The starting design was an antibody Fv modelled against the SDO1/SBDS C-terminal domain-containing ribosome maturation protein from Agaricomycetes. Nothing here was measured: all structures and binding effects are computational predictions.

Target sequence: MRVRVTMPVNDGKRLREQIVEGAEKVEGDEMGQEEWEVVMLIDPGQFRVMNELLQKECKGKGRIETMSFAATASS

Starting design: VH: EVQLVQSGAEVKKPGASVKVSCEASGYTIADYVTNWVRQATGQGPEWMGWMDLEYGFTGYAQKFQGRVTLTGDTSISTAYMELSSLRSEDTAVYYCARQRLDTTLNVRGILDLWGRGTLVTVSS VL: DIVMTQSPSILSASVGDRVTITCRASQTIRTYLAWYQQKPAEAPKLLIYKASTLQSGVPSRFSGSGSGTEFTLTISSLQPDDFGIYYCQQGFSALLNFGQGTKVEIK

The predicted pose of the binder on its target:
């Protein structure tokens, strides 16, 4: 499944390696001034693990959302 | 004990549809991704798709895109697979399988619990 | 799609033999490989995941190794209960692909 993960940039710096290591493919990776955004293909079982990780490690400020194949649509 | 209980064997005509049920017993189906796999006699397993009933997410093998629909009812802990426009080549045993959940991102795509299978026979 | 190719297709061996089954992936799957055993009229049963980790309740005579594109399943001392068909399955892609199978016959 294709997902977009966003989180505060400092959390992103700390967690990036762990998050992208499990991905089948990383399609986008932007470390902005305030937020880190990554687009990647993951296993559906990893969605649950990642959602739990974001709640635990980003104090509720991290998000994971599905993306459609359409270039600008989120799932 | 943890198990997947599937609906009984079905005999269908070409062009019909079939809907196979898969009830989780001893665990909550919405807590896991459920996969569907079929196997024709004398052949290897063929993955059809997955569904996450909590979030409503699905993924389908390209071969079945447009003919397979995965659904479920969390109130009765049951997943469903519907295959339309049946052909004789669709004659197979259809399995539901639970995808293992892990607390790390290092575990992927493992089917640790399988139903006993549902034979679907497509004949004129 | 990741093509999983097993060899041999059929393996005949005697009780007590060491047997080895090979699985090759068409692209790297790192260590995301599982092995299943299927007996007649039964569903597949998980033996090994993550290439080398034994599933709970599986006898220690089973072992797995490999990474990338080449993987093996080894039975150190074949038992009468071990005949059946063995499948590898990749979990690197969410589009799970199985090998065509290896039948282990006792003879």
């Amino acid at each position: 499944m294709r997902v977009r993960v966003t989180m505060p940039v400092n959390d992103g710096k700390r967690l990036r390696e762990q998050i992208v290591e499990g991905a089948e493919k990383v399609e986008g990776d932007e470390m902005g001034q305030e937020e880190w955004e990554v687009v990647m293909l993951i296993d559906p079982g990893q969605f649950r693990v990642m959602n739990e990780l974001l709640q635990k490690e980003c104090k509720g400020k991290g998000r994971i959302e599905t993306m459609s194949f359409a270039a600008t649509a989120s799932s | 004990e943890v198990q997947l209980v599937q609906s009984g064997a079905e005999v269908k005509k070409p062009g019909a549809s079939v809907k196979v049920s898969c009830e989780a017993s001893g665990y909550t189906i919405a807590d896991y991704v459920t996969n569907w796999v079929r196997q024709a006699t004398g052949q290897g397993p063929e993955w059809m798709g997955w569904m996450d009933l909590e979030y409503g997410f699905t993924g389908y093998a390209q071969k079945f895109q447009g003919r397979v629909t995965l659904t479920g009812d969390t109130s009765i802990s049951t997943a469903y697979m519907e295959l339309s426009s049946l052909r004789s080549e669709d004659t197979a045993v259809y399995y539901c399988a639970r995808q293992r959940l892990d607390t790390t991102l290092n575990v992927r795509g493992i089917l640790d619990l399988w139903g006993r299978g549902t034979l679907v026979t497509v004949s004129s | 799609d990741i093509v999983m190719t097993q060899s041999p297709s059929i393996l005949s061996a005697s009780v007590g033999d060491r047997v080895t089954i090979t699985c090759r992936a068409s692209q790297t799957i790192r260590t995301y490989l599982a092995w299943y055993q299927q007996k007649p009229a039964e569903a597949p049963k998980l033996l090994i995941y993550k290439a080398s980790t034994l599933q709970s309740g599986v006898p220690s005579r089973f072992s797995g190794s490999g990474s990338g594109t080449e993987f093996t399943l080894t039975i150190s001392s074949l038992q009468p209960d071990d005949f059946g068909i063995y499948y590898c399955q990749q979990g690197f892609s969410a589009l799970l692909n199985f090998g065509q199978g290896t039948k282990v016959e006792i003879k």

Heavy- and light-chain residues carry the prefixes H: and L:, and target residues carry none. Numbering is sequential along each chain.

The Fv sat on the target helix beginning at P44. Around R48, H:D52 and H:E54 formed salt bridges, while H:A30 and H:D31 offered backbone hydrogen bonds. CDR-H2 aromatics covered M1, P44, F47 and T66. CDR-H3 hydrogen-bonded to G22, D43 and Q46 and lay against V49 and M50. The light chain reached E21 and E24.

## Variant 1

The H:F57N + H:L105V + L:F92A variant was predicted to bind less tightly than the running best, the starting design. H:F57 had rested against M1, F47 and T66, H:L105 against Q46, V49 and M50, and L:F92 against E24. Every edit removed hydrophobic surface, a plausible cost, but the variant could not be placed reliably.

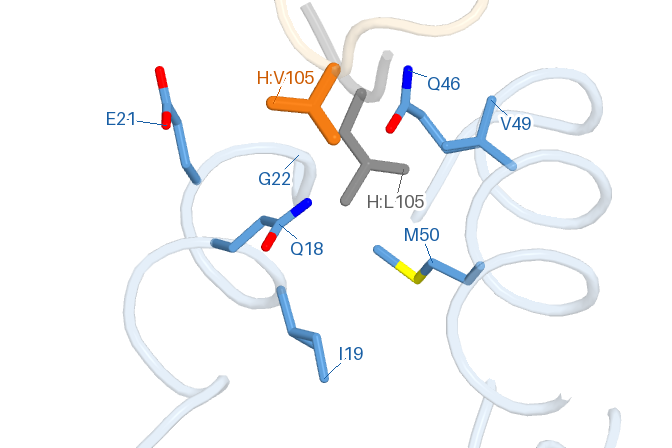
H:L105V near target Q46, V49 and M50, with the old side chain gray, the new one orange and target residues blue. Throughout, dashed lines are the polar contacts of just the one model drawn; the text follows the consensus of the predictions, so the two can differ.

## Variant 2

With H:V33L + H:D52W + H:L105W, predicted binding weakened. H:L33 still met P44, and H:W105 reached G22 but left V49. H:W52 traded a salt bridge for packing against P44, G45 and R48, while H:A30 and H:Y55 lost their hold on R48. Extra bulk may have been a poor substitute for charge pairing.

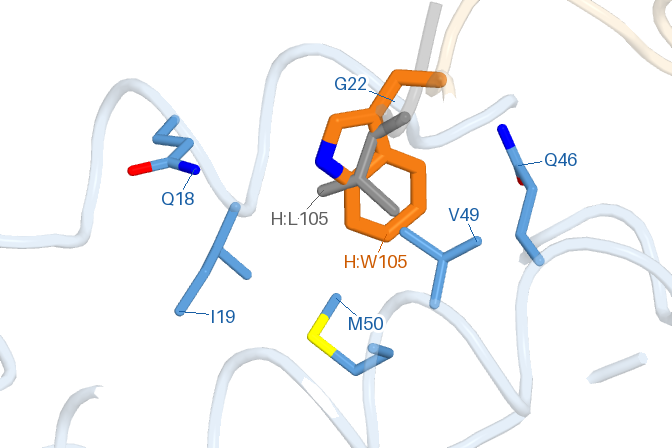
H:L105W beside target G22, Q46, V49 and M50.

## Variant 3

Next came H:D31E, which left predicted binding about the same. This residue hydrogen-bonded to R48 through its backbone, which a longer acidic side chain could do equally well. The starting design stayed the running best.

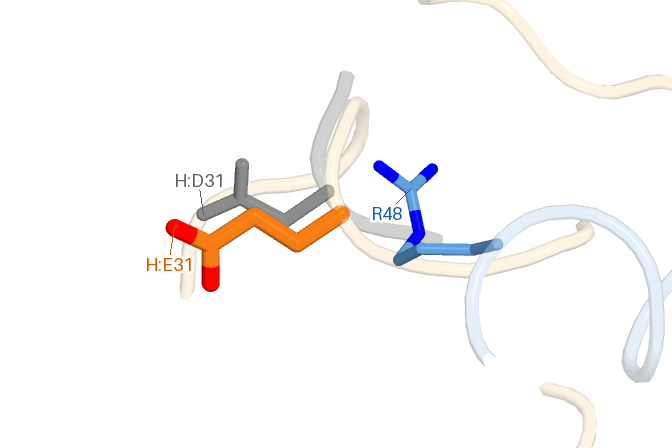
H:D31E beside target R48.

## Variant 4

The H:R108P + L:A94R variant was expected to bind far less tightly. H:R108 had hydrogen-bonded to the G22 backbone and lain along E24, D43 and Q46, while L:A94 only brushed the target near I42. No trustworthy arrangement emerged. Proline cannot donate hydrogen bonds and restricts loop shape, though the new arginine may also have caused crowding.

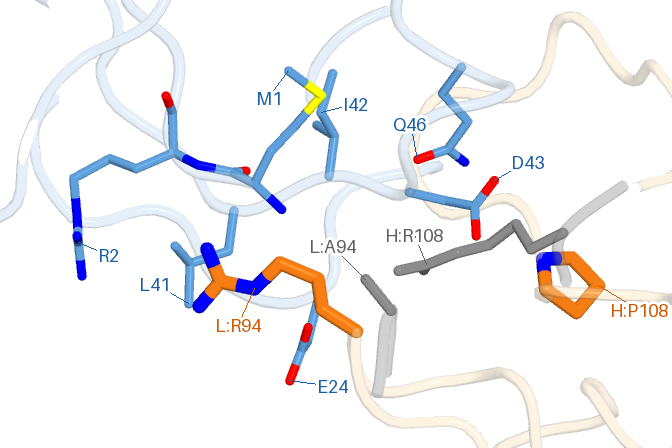
H:R108P + L:A94R, laid onto the earlier design's pose, near target E24, I42, D43 and Q46.

## Variant 5

With H:Y32E, modelled binding declined. Both tyrosine and glutamate only grazed R48, so the added charge found no salt bridge. H:L101 even gained contact with G45, and the contacts left the loss unexplained.

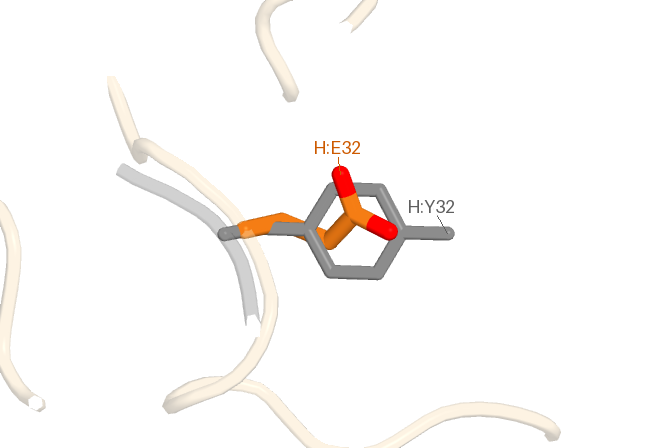
H:Y32E, with no target residue close enough to be drawn.

## Variant 6

Now consider H:Y55F + H:D102Q, which made little difference to predicted binding and was not kept. H:F55 stayed against F47 and R48 but lacked the hydroxyl that had bonded to N51. H:Q102 settled against G45, where aspartate had only skimmed V49. Either the hydroxyl mattered little or the edits offset each other.

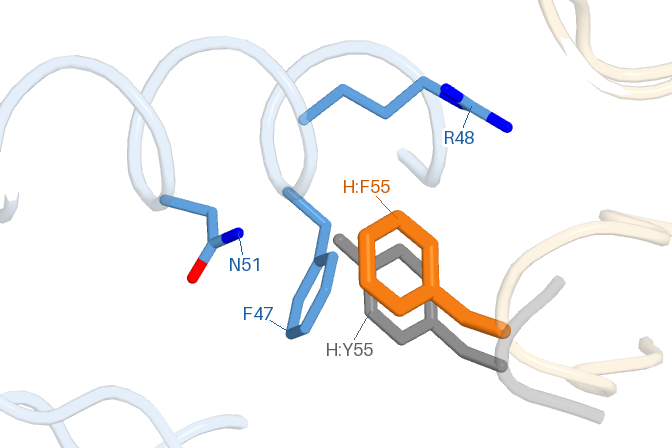
H:Y55F beside target F47, R48 and N51.

## Variant 7

The H:V33L + H:L105R variant was predicted to bind much more weakly. Its position on the target was uncertain. H:V33 had touched P44, and H:L105 had covered nonpolar V49 and M50. Burying a charge on that patch would likely be costly, although H:V33L could have contributed.

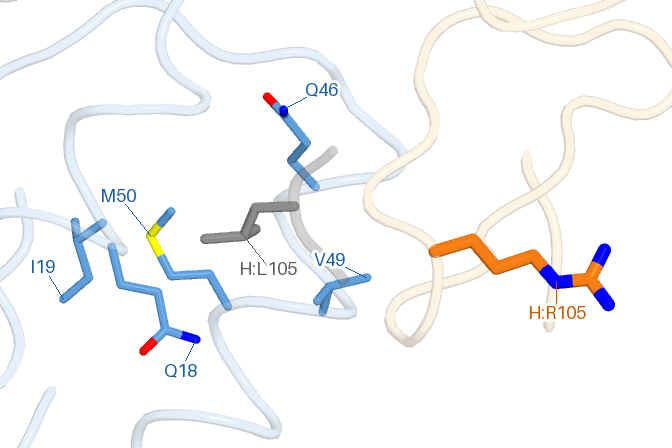
H:L105R, laid onto the earlier design's pose, near target Q46, V49 and M50.

## Variant 8

With H:Y32R + H:F57Y + L:R30K, predicted binding held roughly steady, and the running best stood. H:R32 remained marginal to R48, and H:Y57 kept the ring's contacts with M1, F47 and T66. L:K30 lost arginine's hydrogen bond to the E21 backbone and merely brushed A23, a loss apparently tolerated in this combination.

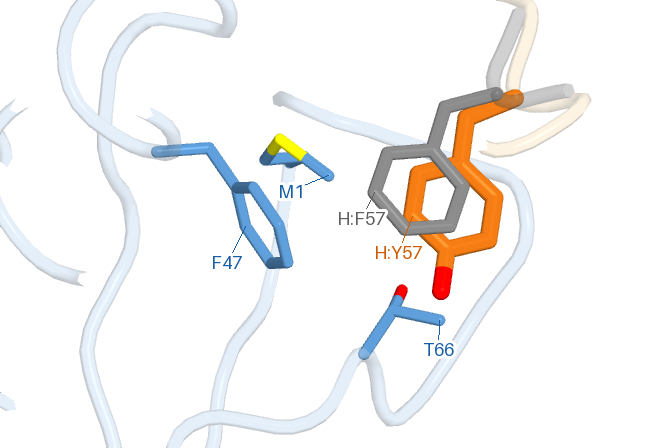
H:F57Y beside target M1, F47 and T66.

## Variant 9

Turn to H:L101D, which hurt predicted binding. Leucine had lain against R48, whereas aspartate formed no salt bridge and only skimmed V49. Arginine has a nonpolar stem as well as a charged tip, and this position seemed better suited to nonpolar packing.

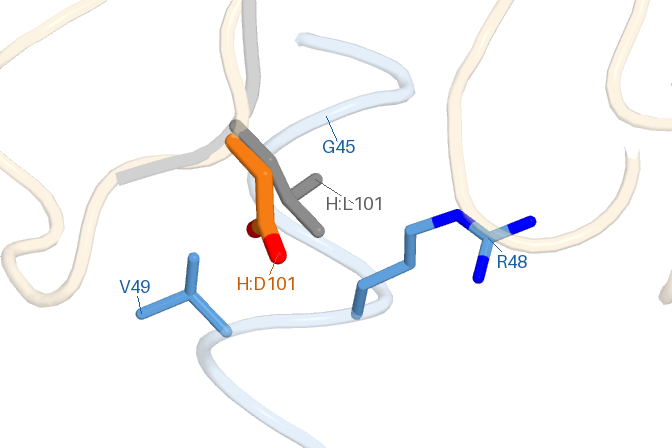
H:L101D near target G45, R48 and V49.

## Variant 10

The H:F57L + L:A94N variant was predicted to bind more tightly and became the running best. H:L57 gave up M1 but kept F47 and T66, suggesting that a ring was unnecessary there. L:N94 turned alanine's glancing contacts into a hydrogen bond with the I42 backbone, a natural role for an amide. H:L101 also gained G45. Neither edit could be credited separately.

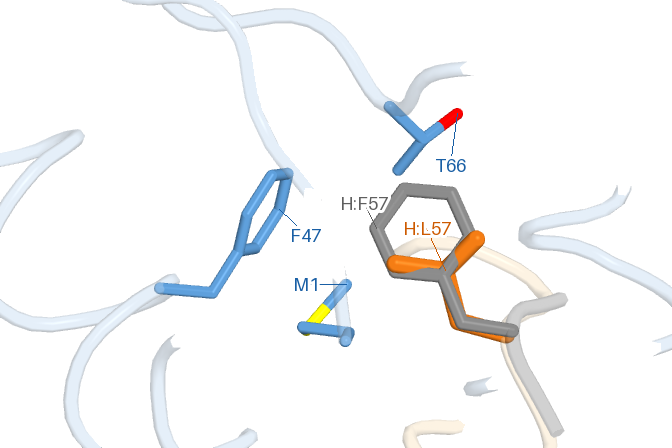
H:F57L beside target M1, F47 and T66.

## Variant 11

With H:Y32E + H:V107Y + L:N94Y, computed binding fell sharply, and no dependable binding mode was found. H:Y32E had already been unfavorable alone. The tyrosines added bulk where H:V107 had grazed Q46 and L:N94 had bonded to I42, so crowding may have compounded the loss.

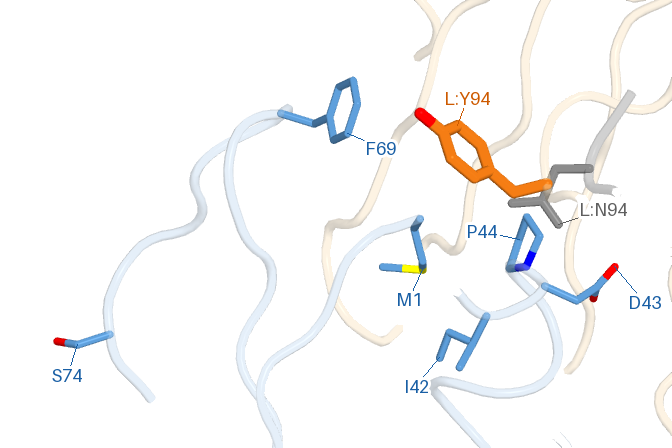
L:N94Y near target M1, I42, D43 and P44.

## Variant 12

Next was H:T103D, which lowered predicted binding. Threonine and aspartate both made only faint contact with V49, so the contacts offered no clear reason.

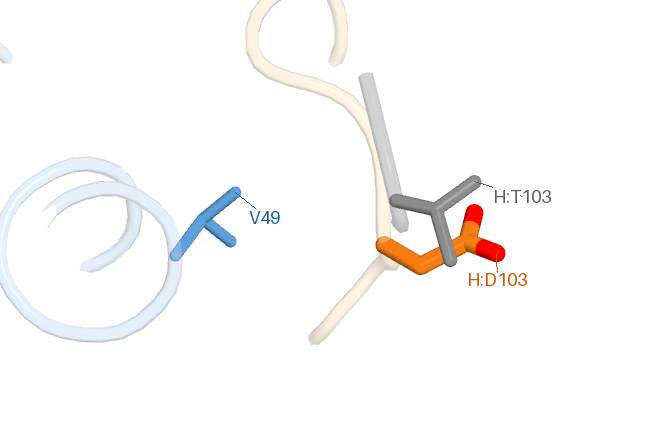
H:T103D near target V49.

## Variant 13

The L:R30K + L:N94G variant was expected to bind far less tightly. Lysine lost the hydrogen bonds that L:R30 now made to the E21 and A23 backbones. Glycine lost the bond to I42, and H:G109 let go of D43. Since L:R30K had been tolerated in variant 8, the glycine or the combined losses may have been responsible.

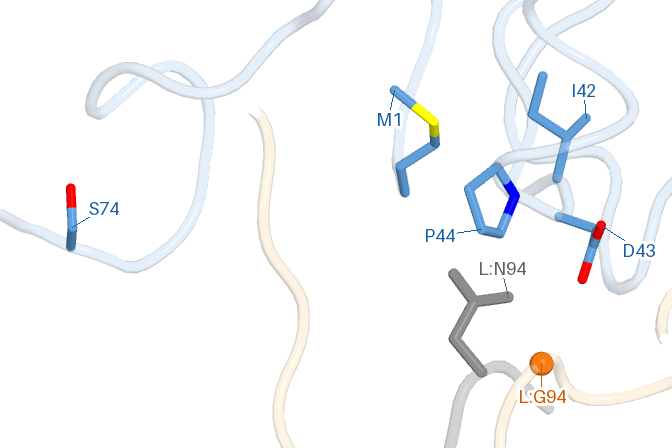
L:N94G near target I42, D43 and P44.

## Variant 14

With H:Q99H, predicted binding improved, making this the running best. Histidine preserved glutamine's hydrogen bond to D43 and added packing against D43 and P44. Its flat, polar ring probably suited a spot where a carboxylate sits beside a proline.

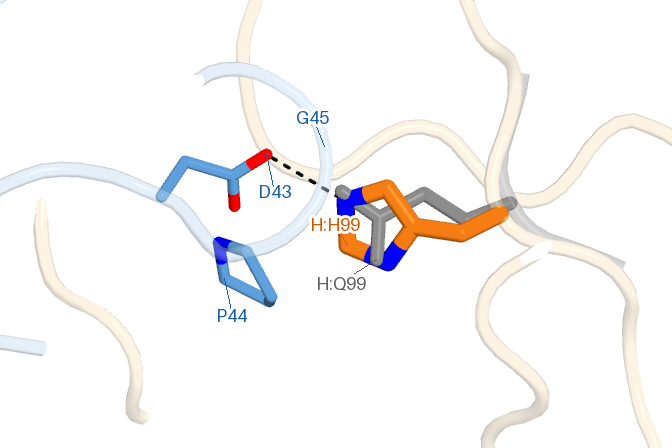
H:Q99H beside target D43, P44 and G45.

## Variant 15

Now take H:T103D + H:N106L + H:V107L, which helped predicted binding and was carried forward whole. H:D103 still skimmed V49, H:L106 lay against E21 as asparagine had, and H:L107 brushed D43 as well as Q46. L:R30 picked up a hydrogen bond to the A23 backbone, also seen in an earlier running best. These small shifts explained little. Because H:T103D alone had been unfavorable, the leucines may have supplied the gain or changed how the loop accommodated aspartate.

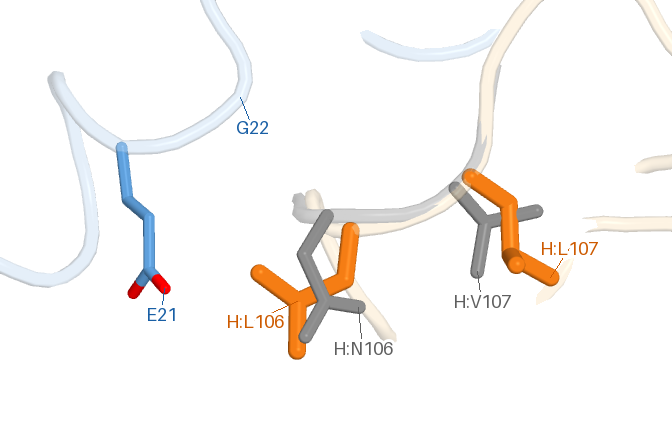
H:N106L + H:V107L near target E21 and G22.

## Variant 16

The H:D31E + H:D52R + L:R30K variant was predicted to bind far more weakly. It could not be docked with confidence. The edits at H:D31 and L:R30 affected hydrogen-bonding partners of R48, E21 and A23, but each had appeared in a neutral variant. The likeliest cause was H:D52R, which replaced the salt-bridge partner of R48 with a like charge.

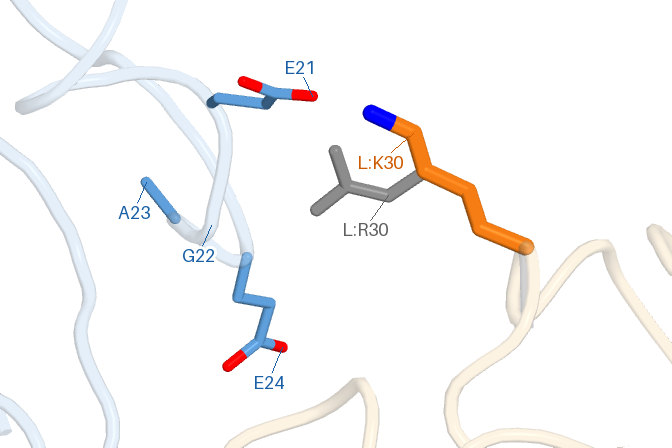
L:R30K, laid onto the earlier design's pose, near target E21, G22, A23 and E24.

## Variant 17

With H:D31S + H:Y32P + H:D52R, modelled binding dropped steeply. The structure was too uncertain to read, but repulsion between H:R52 and R48 was again plausible. Proline might also have distorted the neighboring CDR-H1 backbone that bonded to R48.

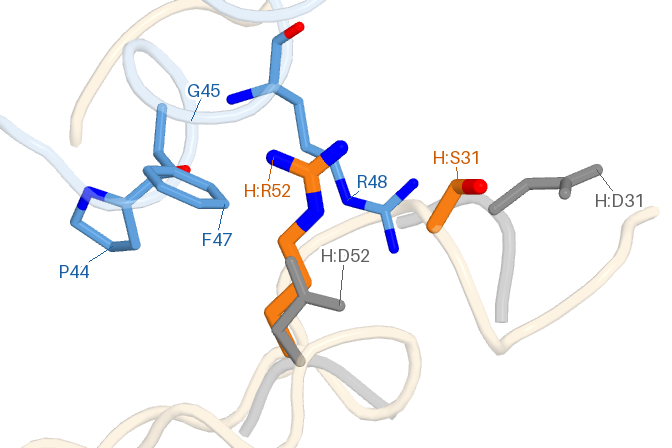
H:D52R + H:D31S, laid onto the earlier design's pose, near target P44, F47 and R48.

## Variant 18

Consider H:L105A, which greatly hurt predicted binding. Alanine kept the backbone hydrogen bond to Q46 but lost leucine's packing against I19, Q46, V49 and M50. This lone edit suggested that filling the hydrophobic patch mattered greatly, consistent with the losses in every other variant that replaced H:L105.

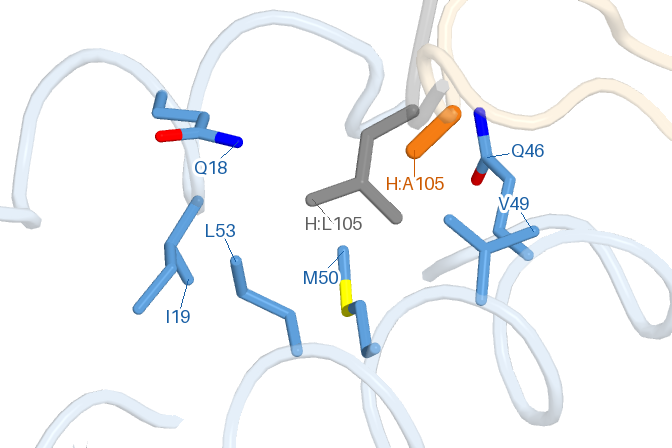
H:L105A near target I19, Q46, V49 and M50.

## The final design

The overall best was variant 15, carrying H:F57L + H:Q99H + H:T103D + H:N106L + H:V107L + L:A94N. It was predicted to bind far better than the start, with moderate confidence in the modelled interface.

Final design: VH: EVQLVQSGAEVKKPGASVKVSCEASGYTIADYVTNWVRQATGQGPEWMGWMDLEYGLTGYAQKFQGRVTLTGDTSISTAYMELSSLRSEDTAVYYCARHRLDDTLLLRGILDLWGRGTLVTVSS VL: DIVMTQSPSILSASVGDRVTITCRASQTIRTYLAWYQQKPAEAPKLLIYKASTLQSGVPSRFSGSGSGTEFTLTISSLQPDDFGIYYCQQGFSNLLNFGQGTKVEIK

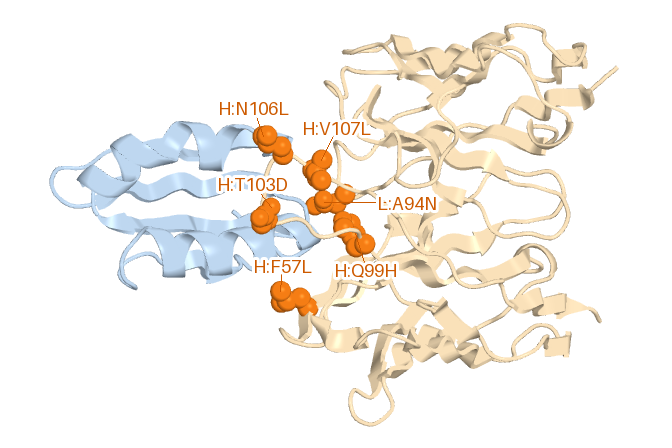
The final complex, with the target pale blue, the binder pale orange and side chains that differ from the start as orange spheres.

## What the target wants

The predictions favored surrounding R48 with acids at H:D52 and H:E54, backbone hydrogen bonds from CDR-H1, and nonpolar packing from H:L101. They favored leucine at H:L105 for the I19, V49 and M50 patch, and histidine at H:H99 for D43 and P44, both supported by single edits.

Evidence from combined edits favored a hydrophobic side chain at H:L57 against F47 and T66, and keeping H:R108 to reach G22, E24 and Q46. It also supported asparagine at L:N94, although its I42 bond was not among the final model's contacts. L:R30 held the E21 and A23 backbones, but its importance was less clear.

The predictions argued against a positive charge in place of H:D52, an acid in place of H:Y32 or H:L101, and smaller, bulkier or charged replacements for H:L105. Prolines in the contacting loops appeared only in variants predicted to bind much more weakly.